Researcher: The target is the YlxR domain-containing protein from Microbacteriaceae, and the binder is a nanobody. Residues are numbered sequentially along each chain.

Target sequence: MVAVRTCIGSRRRAPRSCLLRVVALGEDRVVADPKAVMPGRGAWLTPTVEAYELAVKRKAFRRALRLEREPDTSAVLDHLRSLPDVGPNHAAQDVAEERPDTTEQAERLMDN
Starting binder sequence: QVQLQESGGGLVQPGGSLRLSCAASGSTSEGYSMGWYRQAPGKQRELVAAIIIDGTTYYADSVKGRFTISRDNAKNTVYLQMNSLKPEDTAVYYCTALDPDDDDQYWGQGTQVTVSS

The two are predicted to dock like this:
């Protein structure tokens, strides 16, 4: 059930659900497809500006989407910059791993 | 499994209109995003119009204002109304469908559109 894809920027593999799909629209524009609903050929990108910049530097959008010219990818960057910051538990390293000498492990009592 | 059947292609003069149809069988069109690609001789296949499962539409800049994609869920059919046709619209037009739940993509066999005087 877990589909895995390769990020065109970083070349790292990840579950499909962790990646941003991008799609060429016409011959010269790439758009973000965050719900993975656009029909046709797409490519996958780690949803970070860093991975985007690697993909631009390596001309990976053109190559992966089979385009003849370098596309306008600004819509992808705009989408990435609109993403909310992930909370600390996603950066998580909620490695509030037990420590023998400080044994209190409080559950998070605050809820949204 | 989904099968797609295109129709409506043909020869038309510049400035004319055609309406392409794509009938889907094997599932409801509400569960799929659908679109039209075209491939002119010697060029790569390009997405020209899409209608996603919530009804939102997308168009390539080269066809915006001239082409309209629409869906008739009762007939399980997607249409591409092509107006003000130009010689550069000459291509094989392919219907495609995407099941967003499992990333399965389906393609029709294509229908030829030729715009020539």
């Amino acid at each position: 059930m877990v589909a895995v894809r390769t990020c065109i920027g970083s070349r790292r593999r990840a579950p499909r659900s962790c990646l941003l799909r991008v799609v060429a629209l016409g011959e010269d524009r790439v758009v973000a497809d965050p719900k993975a609903v656009m029909p046709g050929r797409g490519a996958w990108l780690t949803p970070t500006v860093e991975a985007y910049e690697l993909a631009v530097k390596r001309k990976a959008f053109r190559r992966a989407l089979r385009l003849e010219r370098e596309p306008d990818t600004s819509a992808v960057l705009d989408h990435l910059r609109s993403l909310p910051d992930v909370g600390p538990n996603h950066a998580a390293q909620d490695v509030a791993e037990e420590r023998p000498d400080t044994t209190e492990q409080a559950e998070r009592l605050m809820d949204n | 499994q989904v099968q797609l059947q295109e129709s409506g292609g043909g020869l038309v003069q510049p400035g004319g209109s055609l309406r392409l149809s794509c009938a889907a069988s094997g599932s409801t069109s509400e569960g799929y995003s659908m679109g039209w690609y075209r491939q002119a001789p010697g060029k790569q296949r390009e997405l020209v119009a899409a209608i996603i499962i919530d009804g939102t539409t997308y168009y390539a800049d080269s066809v915006k204002g001239r082409f309209t994609i629409s869906r008739d869920n009762a007939k399980n059919t997607v249409y591409l109304q092509m107006n003000s046709l130009k010689p550069e619209d000459t291509a094989v037009y392919y219907c495609t469908a995407l099941d967003p739940d499992d990333d399965d993509q389906y393609w029709g066999q294509g229908t030829q559109v030729t715009v020539s005087s």

Modeller: The structures and binding outcomes discussed here all come from a structure prediction model, and none of them has been measured.

Researcher: Take CDR3 first, with D102→T + D103→E in the binder. What happens?

Modeller: A predicted gain, so both substitutions are carried forward. In the starting design the binder's D103 forms salt bridges with the target's R5 and R16, and E103 keeps both. Glutamate has the same negative charge on a longer side chain, which probably suits this basic patch equally well. Position 102 doesn't touch the target before or after. Elsewhere, the binder's Y37 gains a hydrogen bond to the backbone of the target's P39, while P100 loses the one its own backbone made to R16. The two substitutions come together, so neither can claim the gain.

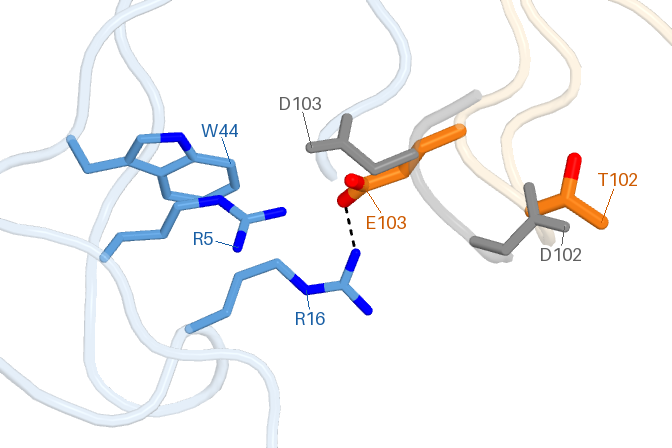
D103→E and D102→T near the target's R5, R16 and W44, with the old side chains in gray, the new ones in orange and the target's residues in blue. Each close-up shows one of several predicted models, with close polar atoms joined by dashes; the text counts only contacts that most of the models share.

Researcher: Now CDR1: S29→F + S33→T. S33 is at the interface and S29 isn't. How does the mutant compare with the best design so far?

Modeller: It is expected to be a much weaker binder, and the best design stays as it is. S33 uses its side chain to hydrogen-bond to the backbone of the target's V37. Threonine also has a hydroxyl, but it is bulkier, and the extra methyl group may not fit. That is only an inference, because the model finds no reliable placement for this mutant, and the trial doesn't separate the two substitutions.

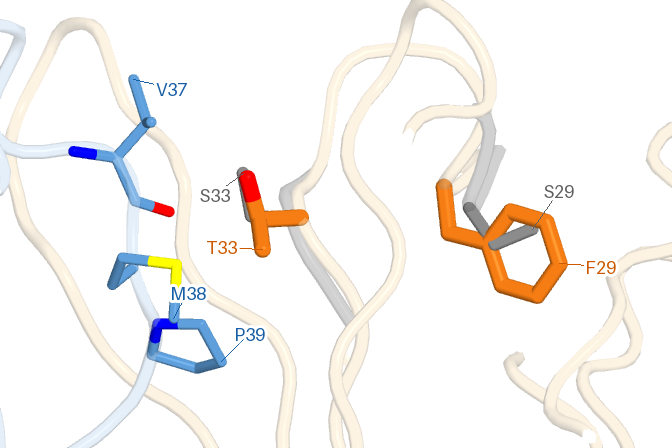
S33→T and S29→F beside the target's V37, M38 and P39, with the mutant laid onto the earlier design's pose.

Researcher: What about G35→N, also in CDR1? The glycine has only a slight contact with the target's P39.

Modeller: Binding is predicted to diminish sharply, so G35 stays. Glycine has no side chain, and asparagine puts a polar one where the binder runs close to P39. Crowding is the likely problem. The predicted pose is too uncertain to show which contacts would survive.

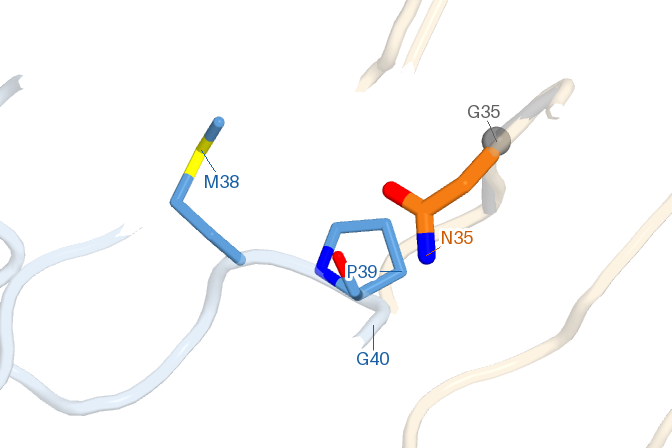
G35→N near the target's M38, P39 and G40, with the mutant laid onto the earlier design's pose.

Researcher: Next, a pair from two loops: A50→Q in CDR2 + E103→Q in CDR3.

Modeller: A large predicted loss, and neither substitution is kept. E103 holds the salt bridges to the target's R5 and R16. Glutamine is about the same size but uncharged, so it can't form them. A50 is a small residue resting against the target's P39, and glutamine there is both larger and polar. Either change could do harm, and the trial doesn't say how much each contributes. Again, the model can't place the mutant with confidence.

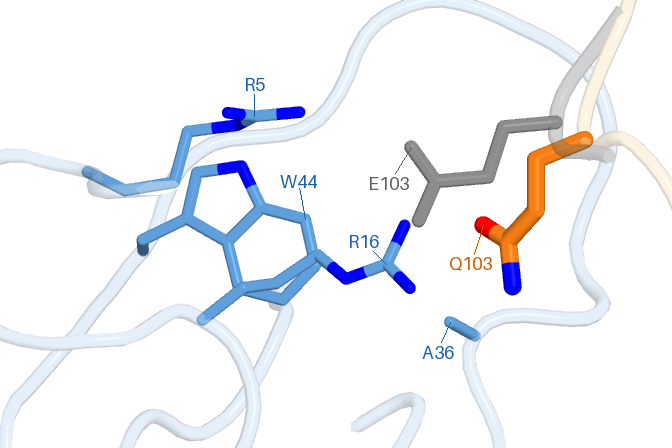
E103→Q near the target's R5, R16, A36 and W44, with the mutant laid onto the earlier design's pose.

Researcher: Staying in CDR2, try A50→T + Y58→V. A50 sits against the target's P39, and Y58 against L25 and M38.

Modeller: This mutant is also predicted to bind far more weakly, and the best design so far is unchanged. Valine is much smaller than tyrosine and probably covers less of L25 and M38, while threonine is larger than alanine beside P39. With no dependable pose and two substitutions made at once, the loss can't be assigned to either.

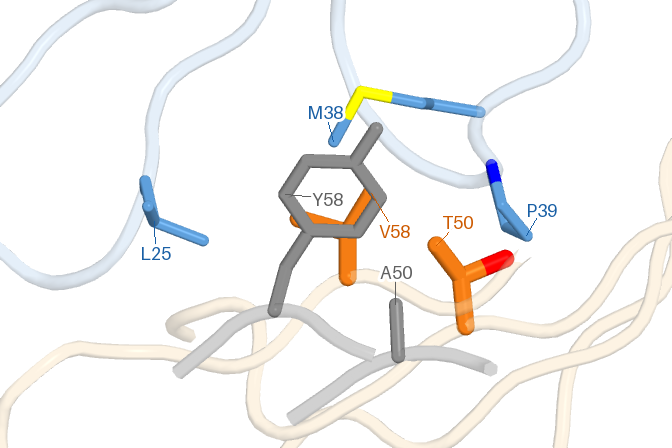
Y58→V and A50→T near the target's L25, M38 and P39.

Researcher: Now a single substitution in CDR3, L98→D. The leucine lies against the target's V37 and P39.

Modeller: The prediction is a steep loss, and L98 stays. Here one substitution accounts for the whole result. V37 and P39 are nonpolar, and a charged aspartate is a poor partner for them, which probably explains much of the drop. The model has no trustworthy pose for this mutant either.

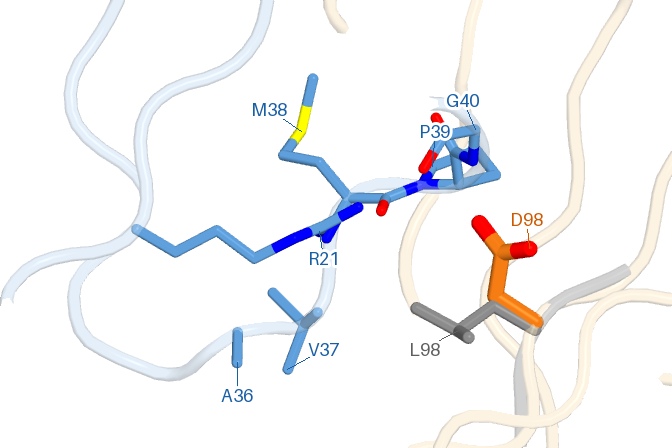
L98→D among the target's R21, A36, V37, M38, P39 and G40, with the mutant laid onto the earlier design's pose.

Researcher: And a change that keeps position 98 nonpolar: T96→V + L98→I?

Modeller: This mutant is expected to be a weaker binder, though the drop is smaller than with aspartate. Neither substitution is kept. V96 still touches the target's P39, as T96 does. I98 also keeps P39 but loses V37. Isoleucine is as greasy as leucine but branches differently, so shape may matter here as well as polarity. T96→V may contribute too, since the two aren't separated.

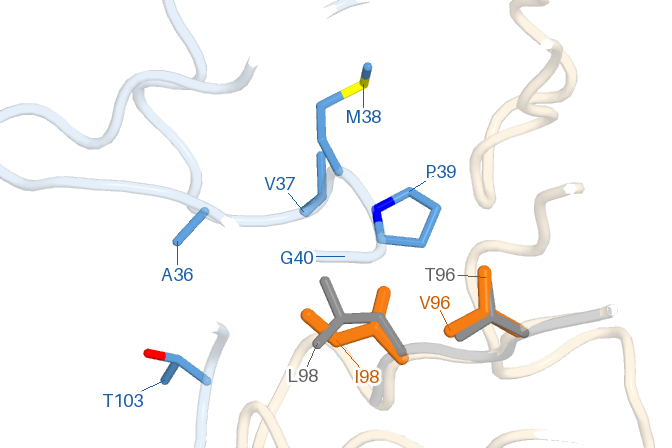
L98→I and T96→V near the target's V37, M38 and P39, with the old binder laid onto the new pose.

Researcher: Then L98→F, on its own?

Modeller: It is predicted to boost binding, and F98 joins the best design so far. L98 touches the target's V37 and P39, while F98 reaches R21, V37, M38 and P39. The larger aromatic ring probably covers more of this mostly nonpolar surface. The binder's P100 also comes to rest on V37. There are costs: Y37 loses its hydrogen bonds to the backbones of P39 and R41, and Y58 loses contact with L25. The net prediction is still a gain.

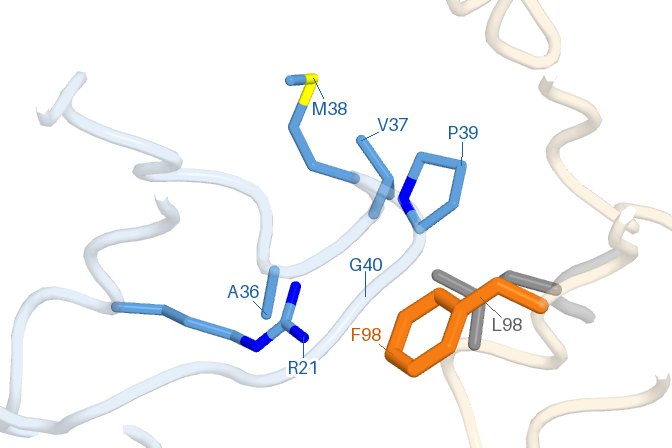
L98→F among the target's R21, V37, M38 and P39.

Researcher: With F98 in place, what does I52→L + Y106→D do? I52 is in CDR2, and Y106 is in CDR3, away from the target.

Modeller: A predicted loss, so both original residues remain. I52 rests on the target's V37, and L52 touches V37 and M38, which looks like an improvement on paper. Position 106 has no target contact either way. The binder's D61 does end up near the target's D28, and two negative charges repel, but that seems a thin explanation. The contacts don't really account for the result.

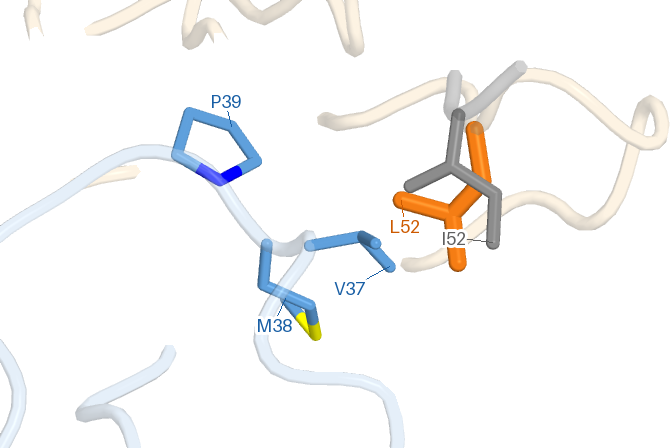
I52→L near the target's V37, M38 and P39.

Researcher: What if I52→L is made alone?

Modeller: It is still expected to be a weaker binder, so I52 stays. In this version of the binder, leucine at 52 is enough to cause a loss without any help from position 106. L52 again touches both V37 and M38 of the target, so a longer list of contacts doesn't guarantee better predicted binding. Nothing in the contacts explains the drop.

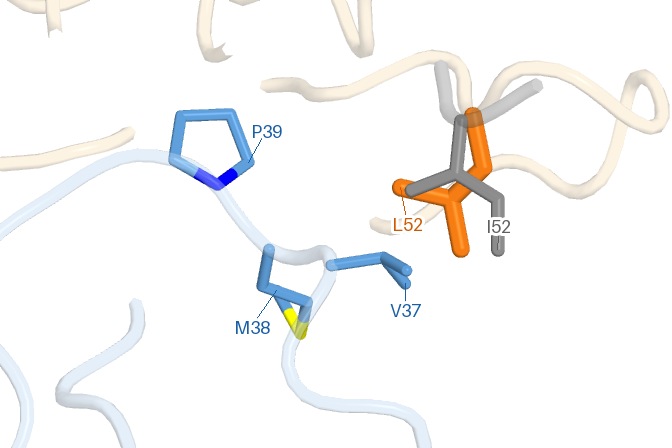
I52→L alone, near the target's V37, M38 and P39.

Researcher: Try E30→S in CDR1 + Y58→P in CDR2. E30 is off the interface, and Y58 now touches only the target's M38.

Modeller: Predicted binding is essentially unchanged, and the pair isn't carried forward. P58 keeps the contact with M38, and position 30 touches nothing on the target before or after. Proline is smaller than tyrosine but still nonpolar, which may be enough beside M38.

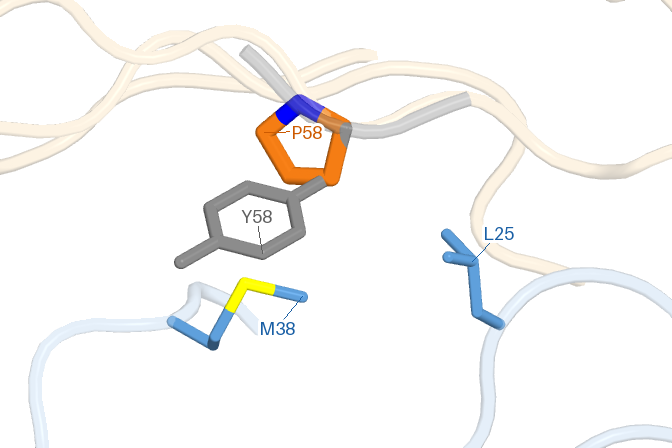
Y58→P near the target's L25 and M38.

Researcher: Next is Y32→L in CDR1, which has no contact with the target.

Modeller: The mutant is predicted to lose some binding, so Y32 stays. Neither tyrosine nor leucine touches the target here, so the interface offers no reason for the loss. An indirect effect within the binder is possible, but these contacts can't show one.

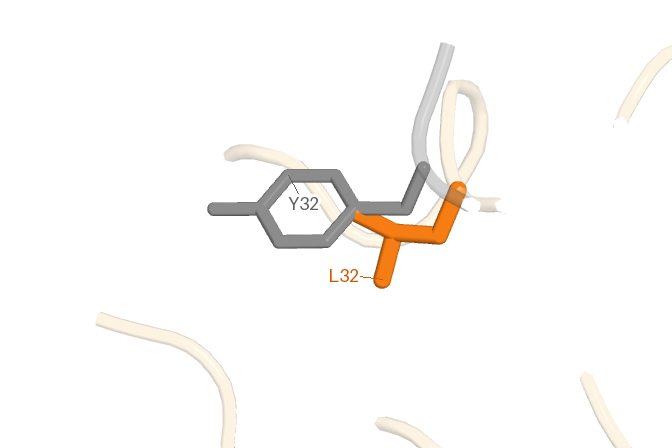
Y32→L in the binder, with no target residue close enough to be drawn.

Researcher: Now four together: S33→I + Y58→L + F98→W + Q105→T. All four positions touch the target.

Modeller: Predicted binding falls sharply, and none of the four is kept. S33 and Q105 use their side chains to hydrogen-bond to the backbones of the target's V37 and G40, and Q105 also touches P39. Isoleucine can't form a hydrogen bond through its side chain, so that link is presumably lost. F98 and Y58 supply nonpolar contacts, and their replacements are nonpolar too. The model can't settle on a pose, and four simultaneous changes leave the blame undivided.

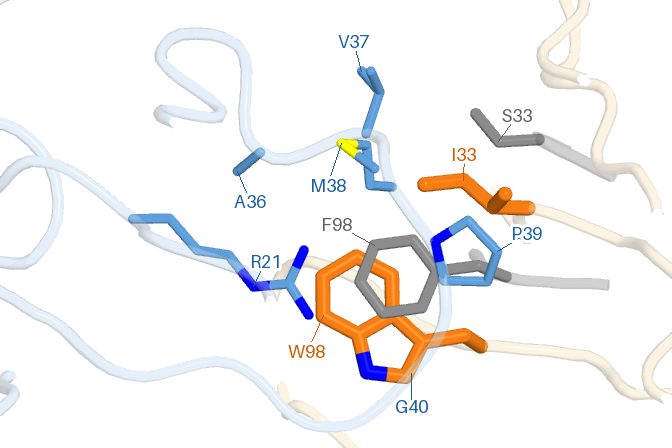
F98→W and S33→I among the target's R21, V37, M38, P39 and G40.

Researcher: Back in CDR3, what about D101→E + Y106→D? D101 only grazes the target's R16.

Modeller: No real change is predicted, and the best design so far stands. E101 loses the faint contact with R16, and position 106 remains clear of the target. Glutamate keeps the negative charge, and so little contact was at stake that a flat result is unsurprising.

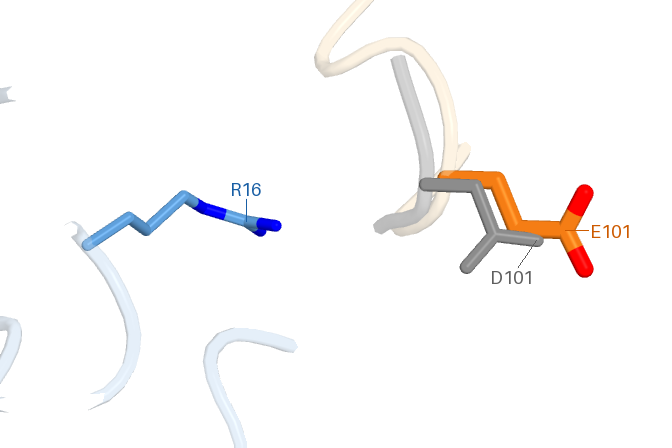
D101→E near the target's R16.

Researcher: Now A50→T alone, without a change at 58?

Modeller: A large predicted loss, so A50 stays. This trial isolates the substitution: threonine at 50 is enough to do serious damage. T50 still touches the target's P39, so the contact itself isn't what disappears. Threonine is larger than alanine and carries a hydroxyl, and a tight fit against P39 may not accommodate it.

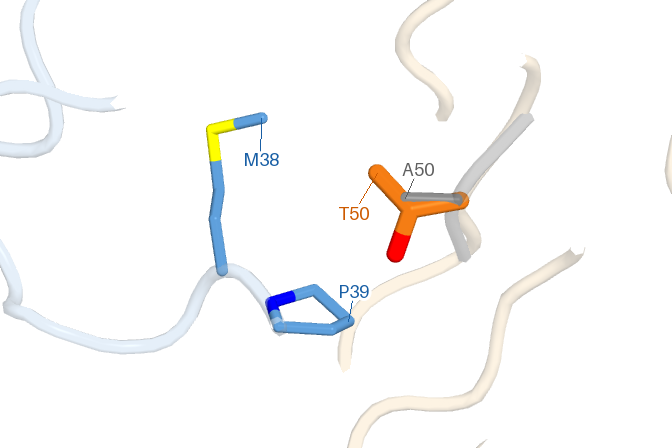
A50→T near the target's M38 and P39.

Researcher: What does S29→F + D101→R do? One position is in CDR1 and the other in CDR3.

Modeller: The mutant is expected to be a stronger binder, and both substitutions are carried forward. The contacts don't explain why. Position 29 doesn't touch the target before or after, and R101 gives up the slight contact D101 had with R16. On charge alone, arginine near the target's R16 isn't an obvious improvement. The gain belongs to the pair.

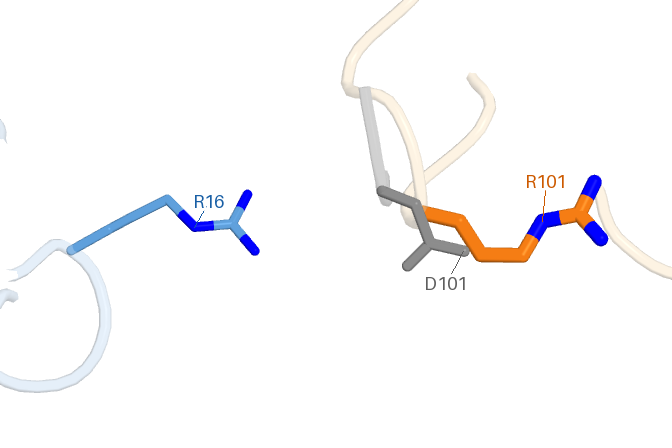
D101→R near the target's R16.

Researcher: With F29 and R101 in place, how does E30→S + Y58→P fare?

Modeller: It comes out level with the best design so far, so E30 and Y58 remain. Y58 touches the target's L25 and M38, and P58 keeps only M38. In exchange, the binder's Q44 reaches E68 and I53 reaches V37. These small gains may offset the lost contact with L25.

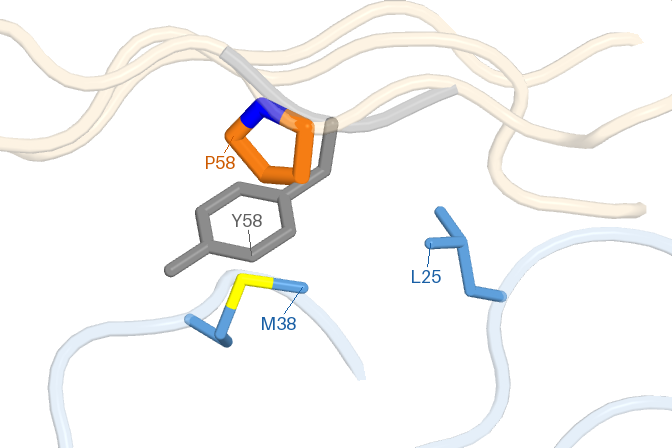
Y58→P near the target's L25 and M38, in the binder carrying F29 and R101.

Researcher: Then Y59→N in CDR2 + E103→G in CDR3?

Modeller: A predicted loss, and both substitutions are dropped. G103 has no charged side chain, so the salt bridges to the target's R5 and R16 disappear, leaving a faint touch on R16. That is the likeliest cause. N59 has only slight contact with L25 and R29, where Y59 had slight contact with L25. S33 also loses its contact with P39. The trial doesn't separate the two substitutions.

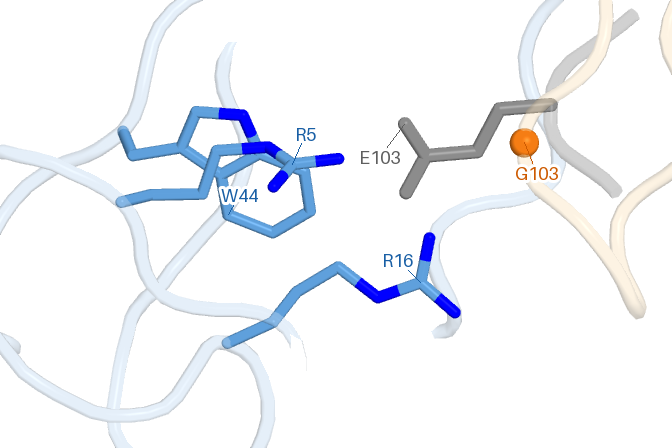
E103→G near the target's R5, R16 and W44.

Researcher: Another set of four: Y32→L + I52→L + Y58→P + Y106→D.

Modeller: Binding is predicted to improve, and all four are carried forward. L52 touches the target's V37 and M38, while P58 keeps M38 and gives up L25. Positions 32 and 106 still have no target contact. Elsewhere, the side chain of the binder's Q44 gains hydrogen bonds to the backbones of R66 and E68, and Y37 trades its packing against G40 for a hydrogen bond to that residue's backbone. The added hydrogen bonds may help. Y32→L and I52→L each gave a loss alone, but that was before F29 and R101 were present, so their effect seems to depend on the rest of the binder. No single substitution earns the credit.

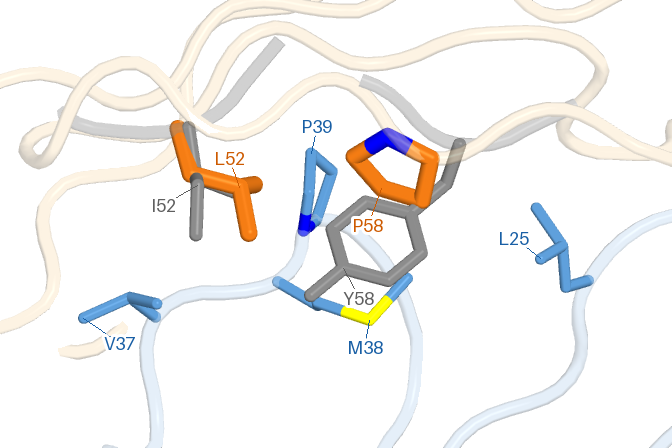
I52→L and Y58→P near the target's L25, V37, M38 and P39.

Researcher: Which design is the overall best?

Modeller: It is this last mutant, with a large predicted gain over the starting design. It carries S29→F + Y32→L + I52→L + Y58→P + L98→F + D101→R + D102→T + D103→E + Y106→D.

Final binder sequence: QVQLQESGGGLVQPGGSLRLSCAASGSTFEGLSMGWYRQAPGKQRELVAAILIDGTTPYADSVKGRFTISRDNAKNTVYLQMNSLKPEDTAVYYCTAFDPRTEDQDWGQGTQVTVSS

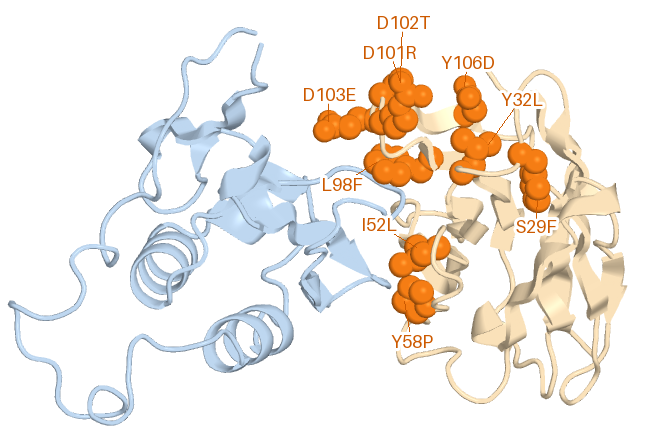
The whole final complex, with the target in pale blue, the binder in pale orange and the side chains that differ from the start shown as orange spheres.

Researcher: So what does this target want from a binder?

Modeller: The predictions favor a nonpolar center with charged and hydrogen-bonding residues around it. At the center, position 98 faces the target's V37, M38 and P39 and does best with phenylalanine. Aspartate there is costly on its own. Isoleucine and tryptophan appear only in losing combinations, so the case against them is weaker.

Position 103 needs a negative charge for the target's R5 and R16. Aspartate and glutamate both form the salt bridges, while glutamine and glycine each appear in a losing pair.

Where the binder runs close to P39, the predictions favor small residues: alanine at 50 and glycine at 35. Threonine at 50 and asparagine at 35 each cause a large loss alone.

Serine at 33 and glutamine at 105 hydrogen-bond to the backbones of V37 and G40. Their replacements lose only in combinations, so keeping them is the cautious choice. Position 58 accepts proline, which keeps M38 covered.

At the edges, the binder's K43 pairs with the target's E27, and D61 with R29. L47 covers L25, and Q44 bonds to the backbones of R66 and E68. None of these four was varied, so their importance is inferred from contacts alone.

What should be avoided is charge against the V37 and P39 surface, bulk at 35 or 50, and loss of the acid at 103. Positions 29, 32, 101 and 106 deserve care too: they have little or no target contact, yet they feature in predicted gains or losses that the interface doesn't explain. Leucine at 32 or 52 shows why a substitution is worth testing again once the rest of the binder has changed.